# Editing a minibinder against an MmcB-related DNA repair protein

The target is an MmcB-related DNA repair protein from Pseudomonadota, possibly a single domain: MPSPEHDKLTAMGAKWFKKNGFPVVTTEIWAAGSRERPDVLGFRSMCSGVIEVKVSLSDFRADRLKPERVSGGLGNYRFYLCPEGLIRPEDLPVRWGLLYAKGRSVVPVVSPPGNLWPGVPRNALEEDLAAEWLPFLHRPDLDAERAALFSIARRLS

The starting binder has 94 residues: SLYKKMLKYAEETKNSDDDDVLVELPVELPDGDEYSAFLIKDKKSLVYSAEKGKPVAEITEKALEKIESLGELQDLIFKNKKKIKKSGGIVIIN

The target's site has a polar side, around Gly21, Arg44 and Ser45, and a helical stretch offering hydrophobic Leu125 and Leu129 beside acidic Glu126 and Asp128. Met46, Asn115, Leu116, Arg122 and Asn123 lie in loops. The binder meets this surface mainly with its first helix and first strand.

All structures and binding changes here come from a computational model, and none is measured. Each design is compared with the parent sequence, the best one up to that point.

## Design 1: Tyr9His, Asp31Asn, Ser69Thr

Predicted target binding is enhanced in this triple mutant. In the binder's first helix, His9 rests against target Asn123 and Leu125 just as tyrosine does, so a smaller, more polar ring appears sufficient. Loop positions 31 and 69 make no lasting target contact before or after. The contacts leave the gain unexplained, and all three edits enter the parent sequence.

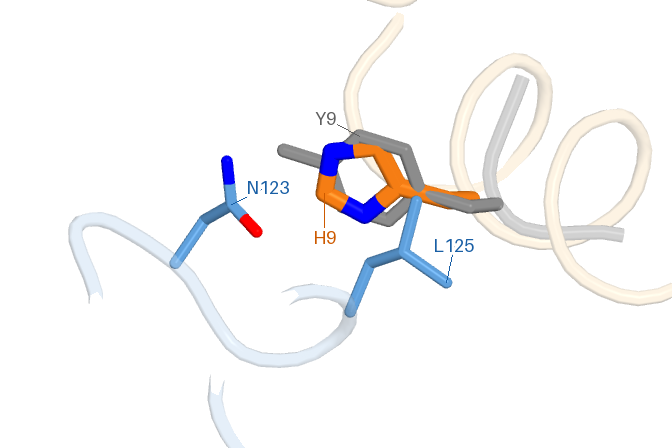
Tyr9His beside target Asn123 and Leu125, with the old side chain gray, the new one orange and target residues blue. Dashes in these pictures mark polar contacts in a single prediction; only those that persist from model to model count as bonds in the text.

## Design 2: Ala37Leu, Ile67Leu

These edits boost predicted affinity. Neither position 37, in the second strand, nor position 67, in a loop, holds onto the target. Elsewhere, binder Lys5 adds packing against target Asp128, while binder Glu28 stops packing against target Arg44. Altered packing within the binder is a possible cause, and both edits are carried forward.

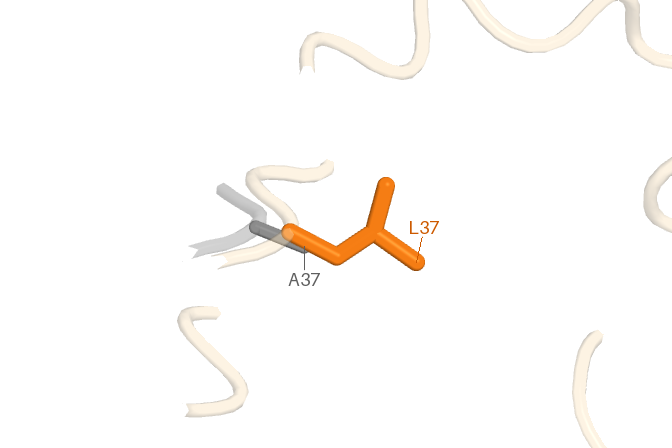
Ala37Leu, with no target residue near enough to be drawn.

## Design 3: Glu24Arg, Leu25Lys, Glu34Asp

This variant is expected to bind far worse, and the model cannot place it reliably. In the parent's first strand, Glu24 forms a salt bridge with target Arg122 and Leu25 lies against target Leu125 and Leu129. The edits would set one arginine against another and bring charge onto a hydrophobic patch, both plausible liabilities. They also shorten second-strand Glu34, which hydrogen-bonds to target Ser45. The parent sequence stands.

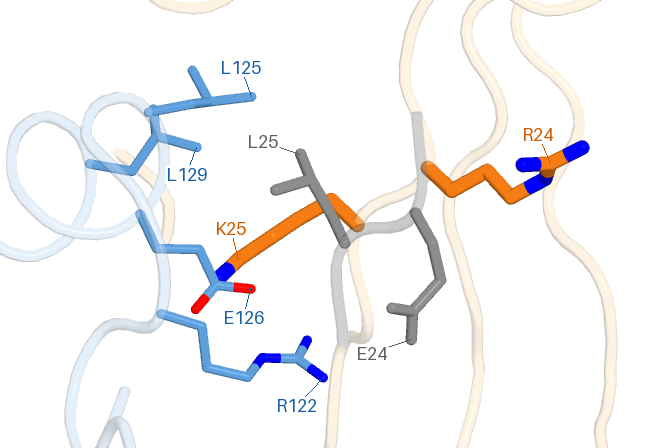
Leu25Lys and Glu24Arg with target Arg122, Leu125, Glu126 and Leu129.

## Design 4: His9Lys, Glu24Thr

Computed binding for this pair is much weaker, again without a dependable docking position. Flexible lysine replaces the ring that sits on target Asn123 and Leu125, and neutral threonine cannot form a salt bridge with target Arg122. Either change could be responsible, and neither is kept.

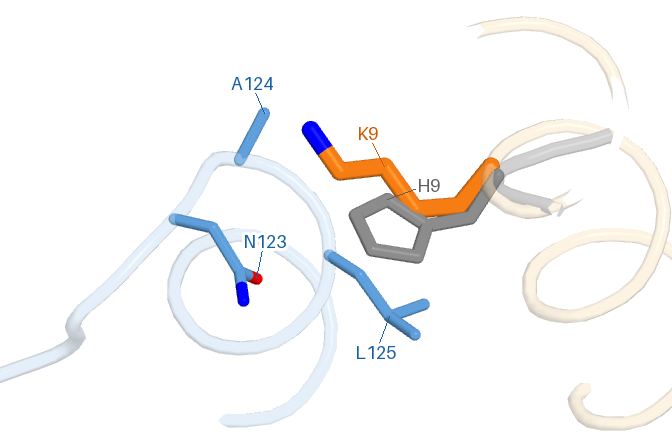
His9Lys with target Asn123, Ala124 and Leu125.

## Design 5: Pro26Leu, Gly32Leu, Glu34Ile

These changes seem to hurt predicted binding badly. Leu26, in the first strand, retains proline's contact with target Arg122. In the second strand, position 32 goes from grazing target Gly21 to packing against target Pro23, while Ile34 touches target Ser45 but cannot hydrogen-bond through its side chain.

Binder Glu28 also loses its packing on target Met46, and binder Pro30 its backbone hydrogen bond with target Gly21. The added bulk may dislodge this stretch of chain. The edits are discarded.

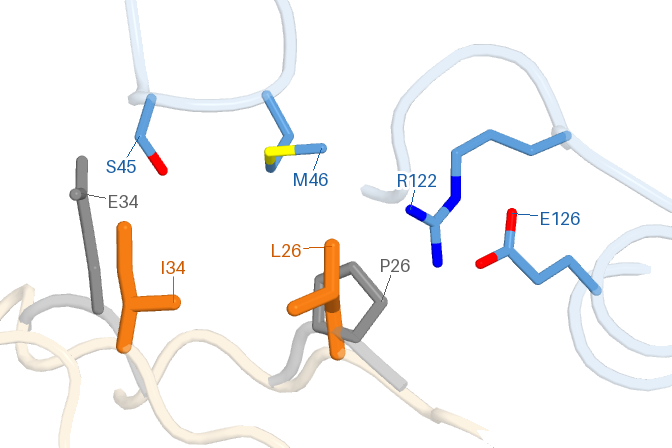
Pro26Leu and Glu34Ile with target Ser45, Met46, Arg122 and Glu126.

## Design 6: Met6Tyr, Glu28Arg

Predicted binding is greatly diminished in this mutant, and no trustworthy complex emerges. The parent's Glu28, in the first strand, forms a salt bridge with target Arg44, hydrogen-bonds to target Ser45 and the Met46 backbone, and packs against Met46. Arginine reverses the charge in a setting that appears suited to a carboxylate. Tyrosine also enlarges first-helix position 6, where methionine only brushes target Leu125. The parent sequence is retained.

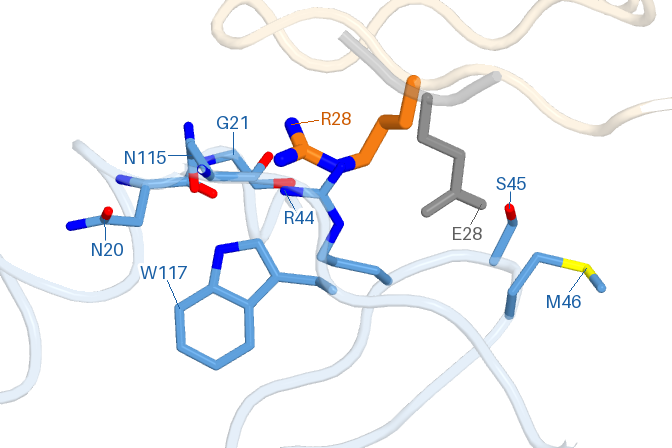
Glu28Arg, overlaid on the parent's pose, with target Arg44, Ser45, Met46 and surrounding residues.

## Design 7: Pro26Gly, Leu29Phe, Leu70Met

These edits severely compromise predicted affinity. Gly26 gives up proline's contact with target Arg122, and Phe29 loses the hydrogen bond from the first strand's backbone to target Arg44. In the third helix, Met70 keeps leucine's contact with target Leu116 and also reaches target Leu129.

Binder Glu24 loses its salt bridge, Glu28 its packing on target Met46, and Pro30 its bond to target Gly21. Such widespread losses suggest a shifted strand, perhaps loosened by exchanging rigid proline for flexible glycine. None of the edits is adopted.

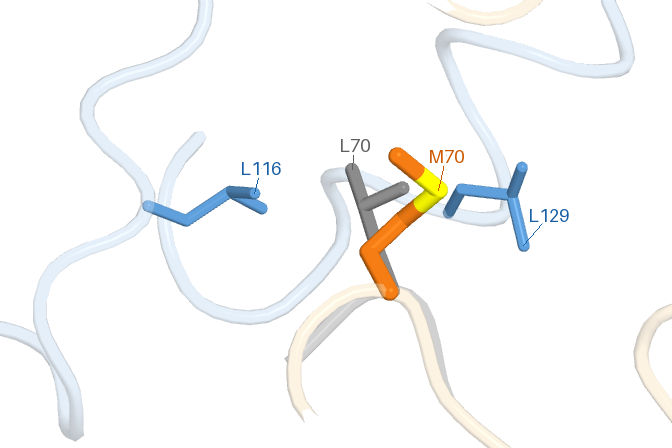
Leu70Met with target Leu116 and Leu129.

## Design 8: Leu2Ile, Glu28Arg, Gly71Glu

This variant is expected to bind worse. Arg28 still hydrogen-bonds to target Ser45 and packs on Met46, but lacks the salt bridge to target Arg44 and the bond to the Met46 backbone. In the first helix, Ile2 only skims target Leu129, where leucine sits snugly.

In the binder's third helix, position 71 trades a faint contact with target Leu116 for packing on target Gly114. Binder Leu70 reaches target Leu129, while binder Gln74 loses its hydrogen bond to the backbone of target Asn115. The new packing apparently fails to offset the losses, and the parent sequence stays.

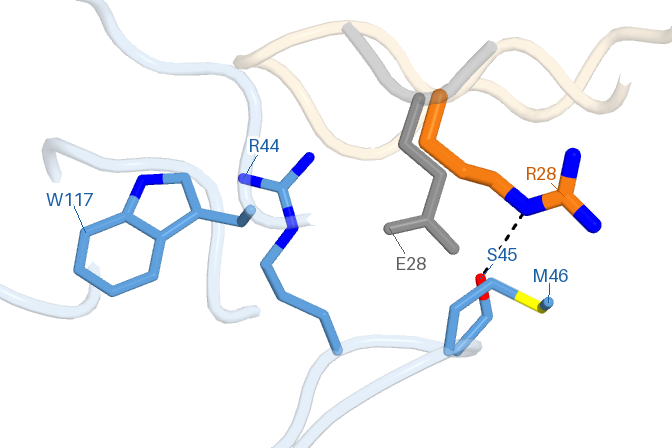
Glu28Arg with target Arg44, Ser45, Met46 and Trp117.

## Design 9: Leu2Ala, Glu24Asp, Leu25Ile

Computed binding is far weaker for this combination. Ala2 scarcely reaches target Leu129, and Ile25 keeps target Leu125 but loses Leu129. Asp24 makes a backbone hydrogen bond to target Arg122 in place of the salt bridge. Binder Glu28 shifts its packing from target Met46 to Arg44, to which it also gains a backbone hydrogen bond.

The edits preserve charge and nonpolar character, so side-chain reach and shape probably matter here. They are not carried forward.

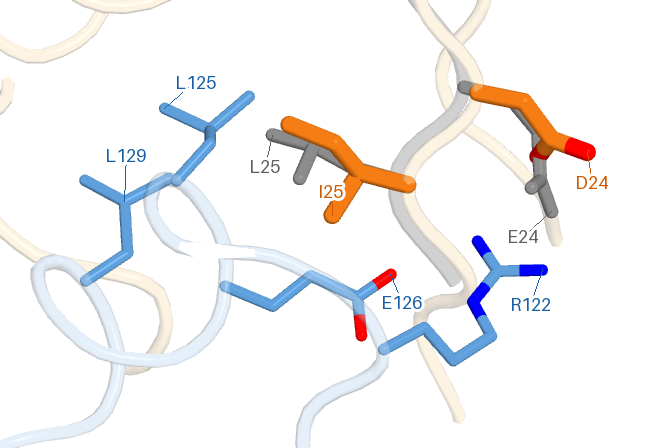
Leu25Ile and Glu24Asp with target Arg122, Leu125, Glu126 and Leu129.

## Design 10: Leu25Ser, Leu29Arg, Gln74Ala

These changes seem to do great harm to predicted binding, leaving the binder's placement uncertain. Serine offers little hydrophobic surface to target Leu125 and Leu129. Arg29 puts a positive charge on a residue whose backbone bonds to target Arg44 in the parent, and Ala74 lacks the amide that reaches target Asn115. Their separate effects are unknown, and all are dropped.

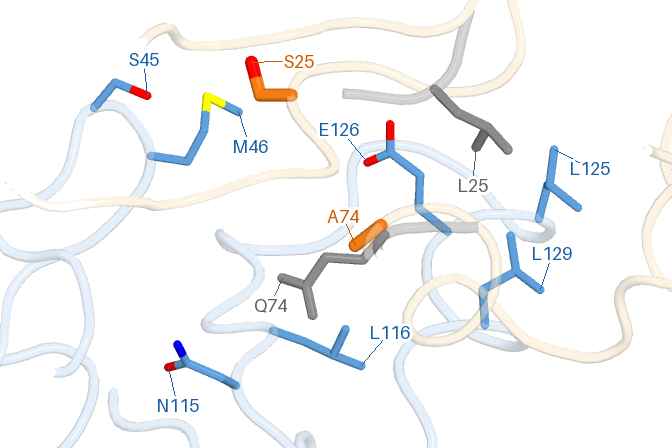
Leu25Ser and Gln74Ala, overlaid on the parent's pose, with target Asn115, Leu116, Leu125, Leu129 and nearby residues.

## Design 11: Lys5Tyr, Pro26Val, Pro30Ile

Predicted binding falls steeply in this mutant, for which no convincing complex is found. Tyrosine cannot reproduce the salt bridge from first-helix Lys5 to target Asp128. The other edits remove the prolines that contact target Arg122 and Gly21. Because the bond to Gly21 uses the backbone, the ring of loop residue Pro30 may serve to hold the chain in shape. The parent sequence is unchanged.

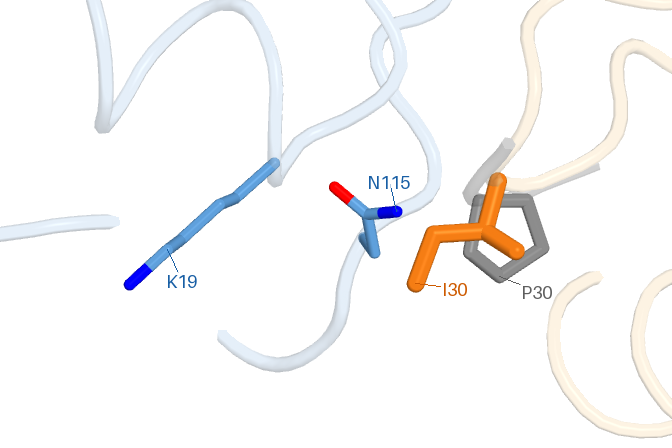
Pro30Ile with target Lys19 and Asn115.

## Design 12: Lys5Arg, Glu28Tyr, Glu34Asp

These edits sharply reduce predicted affinity. Arg5 keeps the salt bridge to target Asp128, though not lysine's packing, and Asp34 likewise keeps only the hydrogen bond to target Ser45. Tyr28 packs on target Met46 but makes none of glutamate's polar contacts. The bonds from binder Pro30 to target Gly21 and from binder Gln74 to target Asn115 also disappear. Position 28 is the likeliest cause, and the design is set aside.

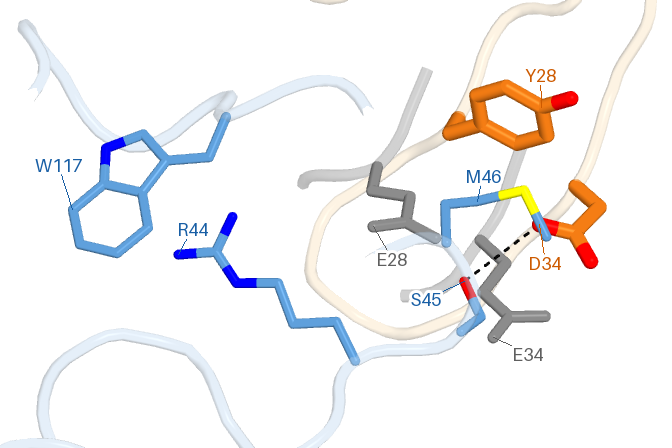
Glu28Tyr and Glu34Asp with target Arg44, Ser45, Met46 and Trp117.

## Design 13: Lys5His, Glu28Gln, Gly32His

This variant is expected to bind much worse. His5 loses the salt bridge to target Asp128 and only grazes target Leu125 and Leu129. Gln28 hydrogen-bonds to and packs on target Arg44, but lacks the charge for a salt bridge and lets go of target Ser45 and Met46.

His32 bonds to the backbone of target Gly21 and lies against Gly21, Phe22 and Pro23, while binder Pro30 loses its own bond to Gly21. These new contacts seem a poor exchange for the charged pairs. The parent sequence remains.

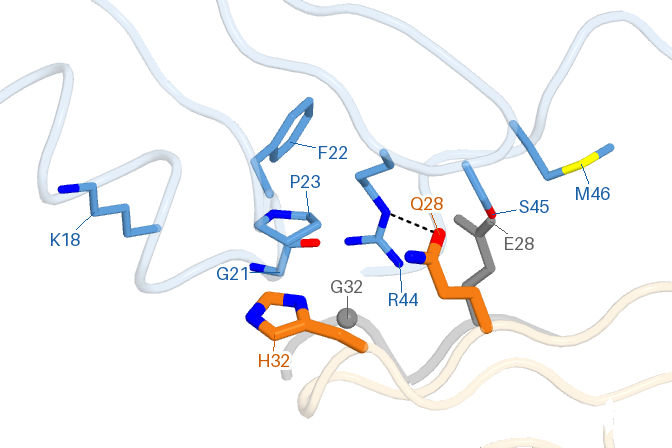
Glu28Gln and Gly32His with target Gly21, Phe22, Pro23, Arg44, Ser45 and neighboring residues.

## Design 14: Leu25Phe, Glu34Met

Computed binding is weaker for this pair. Phe25 covers target Leu125 and Leu129 and extends to Glu126. Met34 packs on target Ser45 and Met46 without glutamate's hydrogen bond. Meanwhile, binder Glu28 moves its packing from target Met46 to Arg44, and binder Pro30 loses its bond to target Gly21. The new side chains may nudge the first strand out of place, and neither is kept.

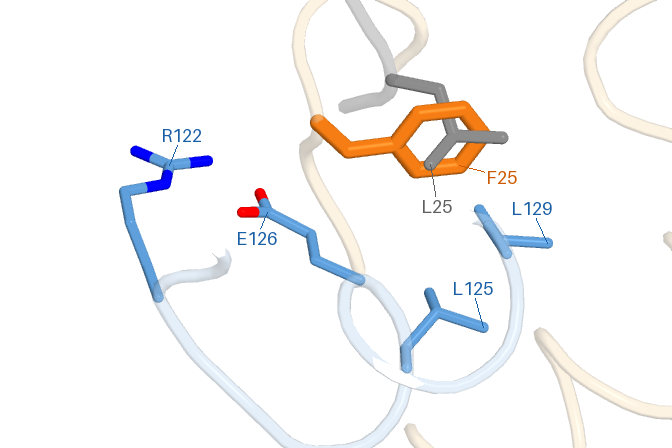
Leu25Phe with target Arg122, Leu125, Glu126 and Leu129.

## Design 15: Glu34Ala, Lys43Gly

These changes seem to help predicted binding. Ala34 gives up the hydrogen bond to target Ser45 and makes only glancing contact with it. Position 43, in the binder's third strand, has no persistent target contact before or after. The contacts do not explain the gain or assign it to either edit, but the side-chain bond at position 34 appears dispensable. Both edits join the parent sequence.

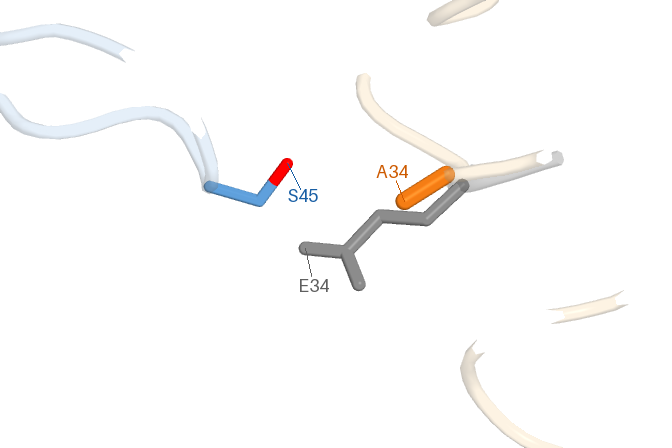
Glu34Ala beside target Ser45.

## Design 16: Lys5Arg, Glu28Tyr

Predicted binding is greatly diminished in this double mutant. As in design 12, Arg5 retains its salt bridge to target Asp128, while Tyr28 keeps only the packing on target Met46. Binder Pro26 also loses a contact with Met46. The drop recurs without Glu34Asp, strengthening the inference that Glu28's polar contacts matter, though Lys5Arg may contribute. Neither edit is adopted.

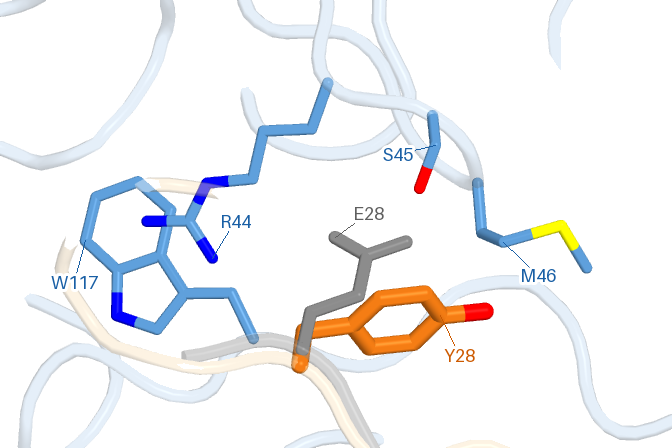
Glu28Tyr with target Arg44, Ser45, Met46 and Trp117.

## What this target wants from a binder

Design 15 is the best overall, with a confidently modelled interface and predicted binding far better than at the start. It carries Tyr9His, Asp31Asn, Glu34Ala, Ala37Leu, Lys43Gly, Ile67Leu and Ser69Thr.

Its sequence is: SLYKKMLKHAEETKNSDDDDVLVELPVELPNGDAYSLFLIKDGKSLVYSAEKGKPVAEITEKALEKLETLGELQDLIFKNKKKIKKSGGIVIIN

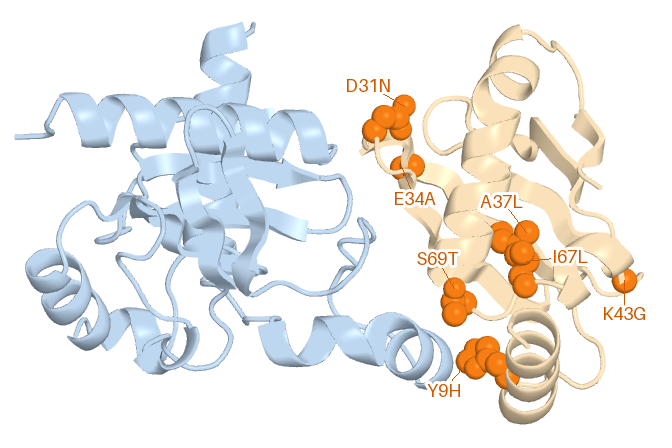
The final complex, with the target pale blue, the binder pale orange and side chains that differ from the start as orange spheres.

Every design combines edits, so preferences at single positions are inferences. The predictions favor charge complementarity: binder Glu28 against target Arg44, with hydrogen bonds to Ser45 and the Met46 backbone; binder Glu24 against target Arg122; and binder Lys5 against target Asp128. They favor leucines at binder positions 2 and 25 to cover target Leu129, and a ring such as histidine at position 9 over target Asn123 and Leu125.

Backbone fit appears important too. The favored binder keeps Pro26 against target Met46 and Arg122, the Leu29 backbone bonded to target Arg44, and the Pro30 backbone bonded to target Gly21 and Asn115. Its Gln74 supplies an amide for the backbone of target Asn115 and packs on Leu116, while a small alanine suffices at position 34.

The predictions disfavor designs that remove or reverse the paired charges, shorten Glu24, replace either contacting leucine or the prolines at 26 and 30, or put bulk at position 32. The gains come from edits at the margins of the interface or away from it, which leave the contacting residues of the binder's first strand in place.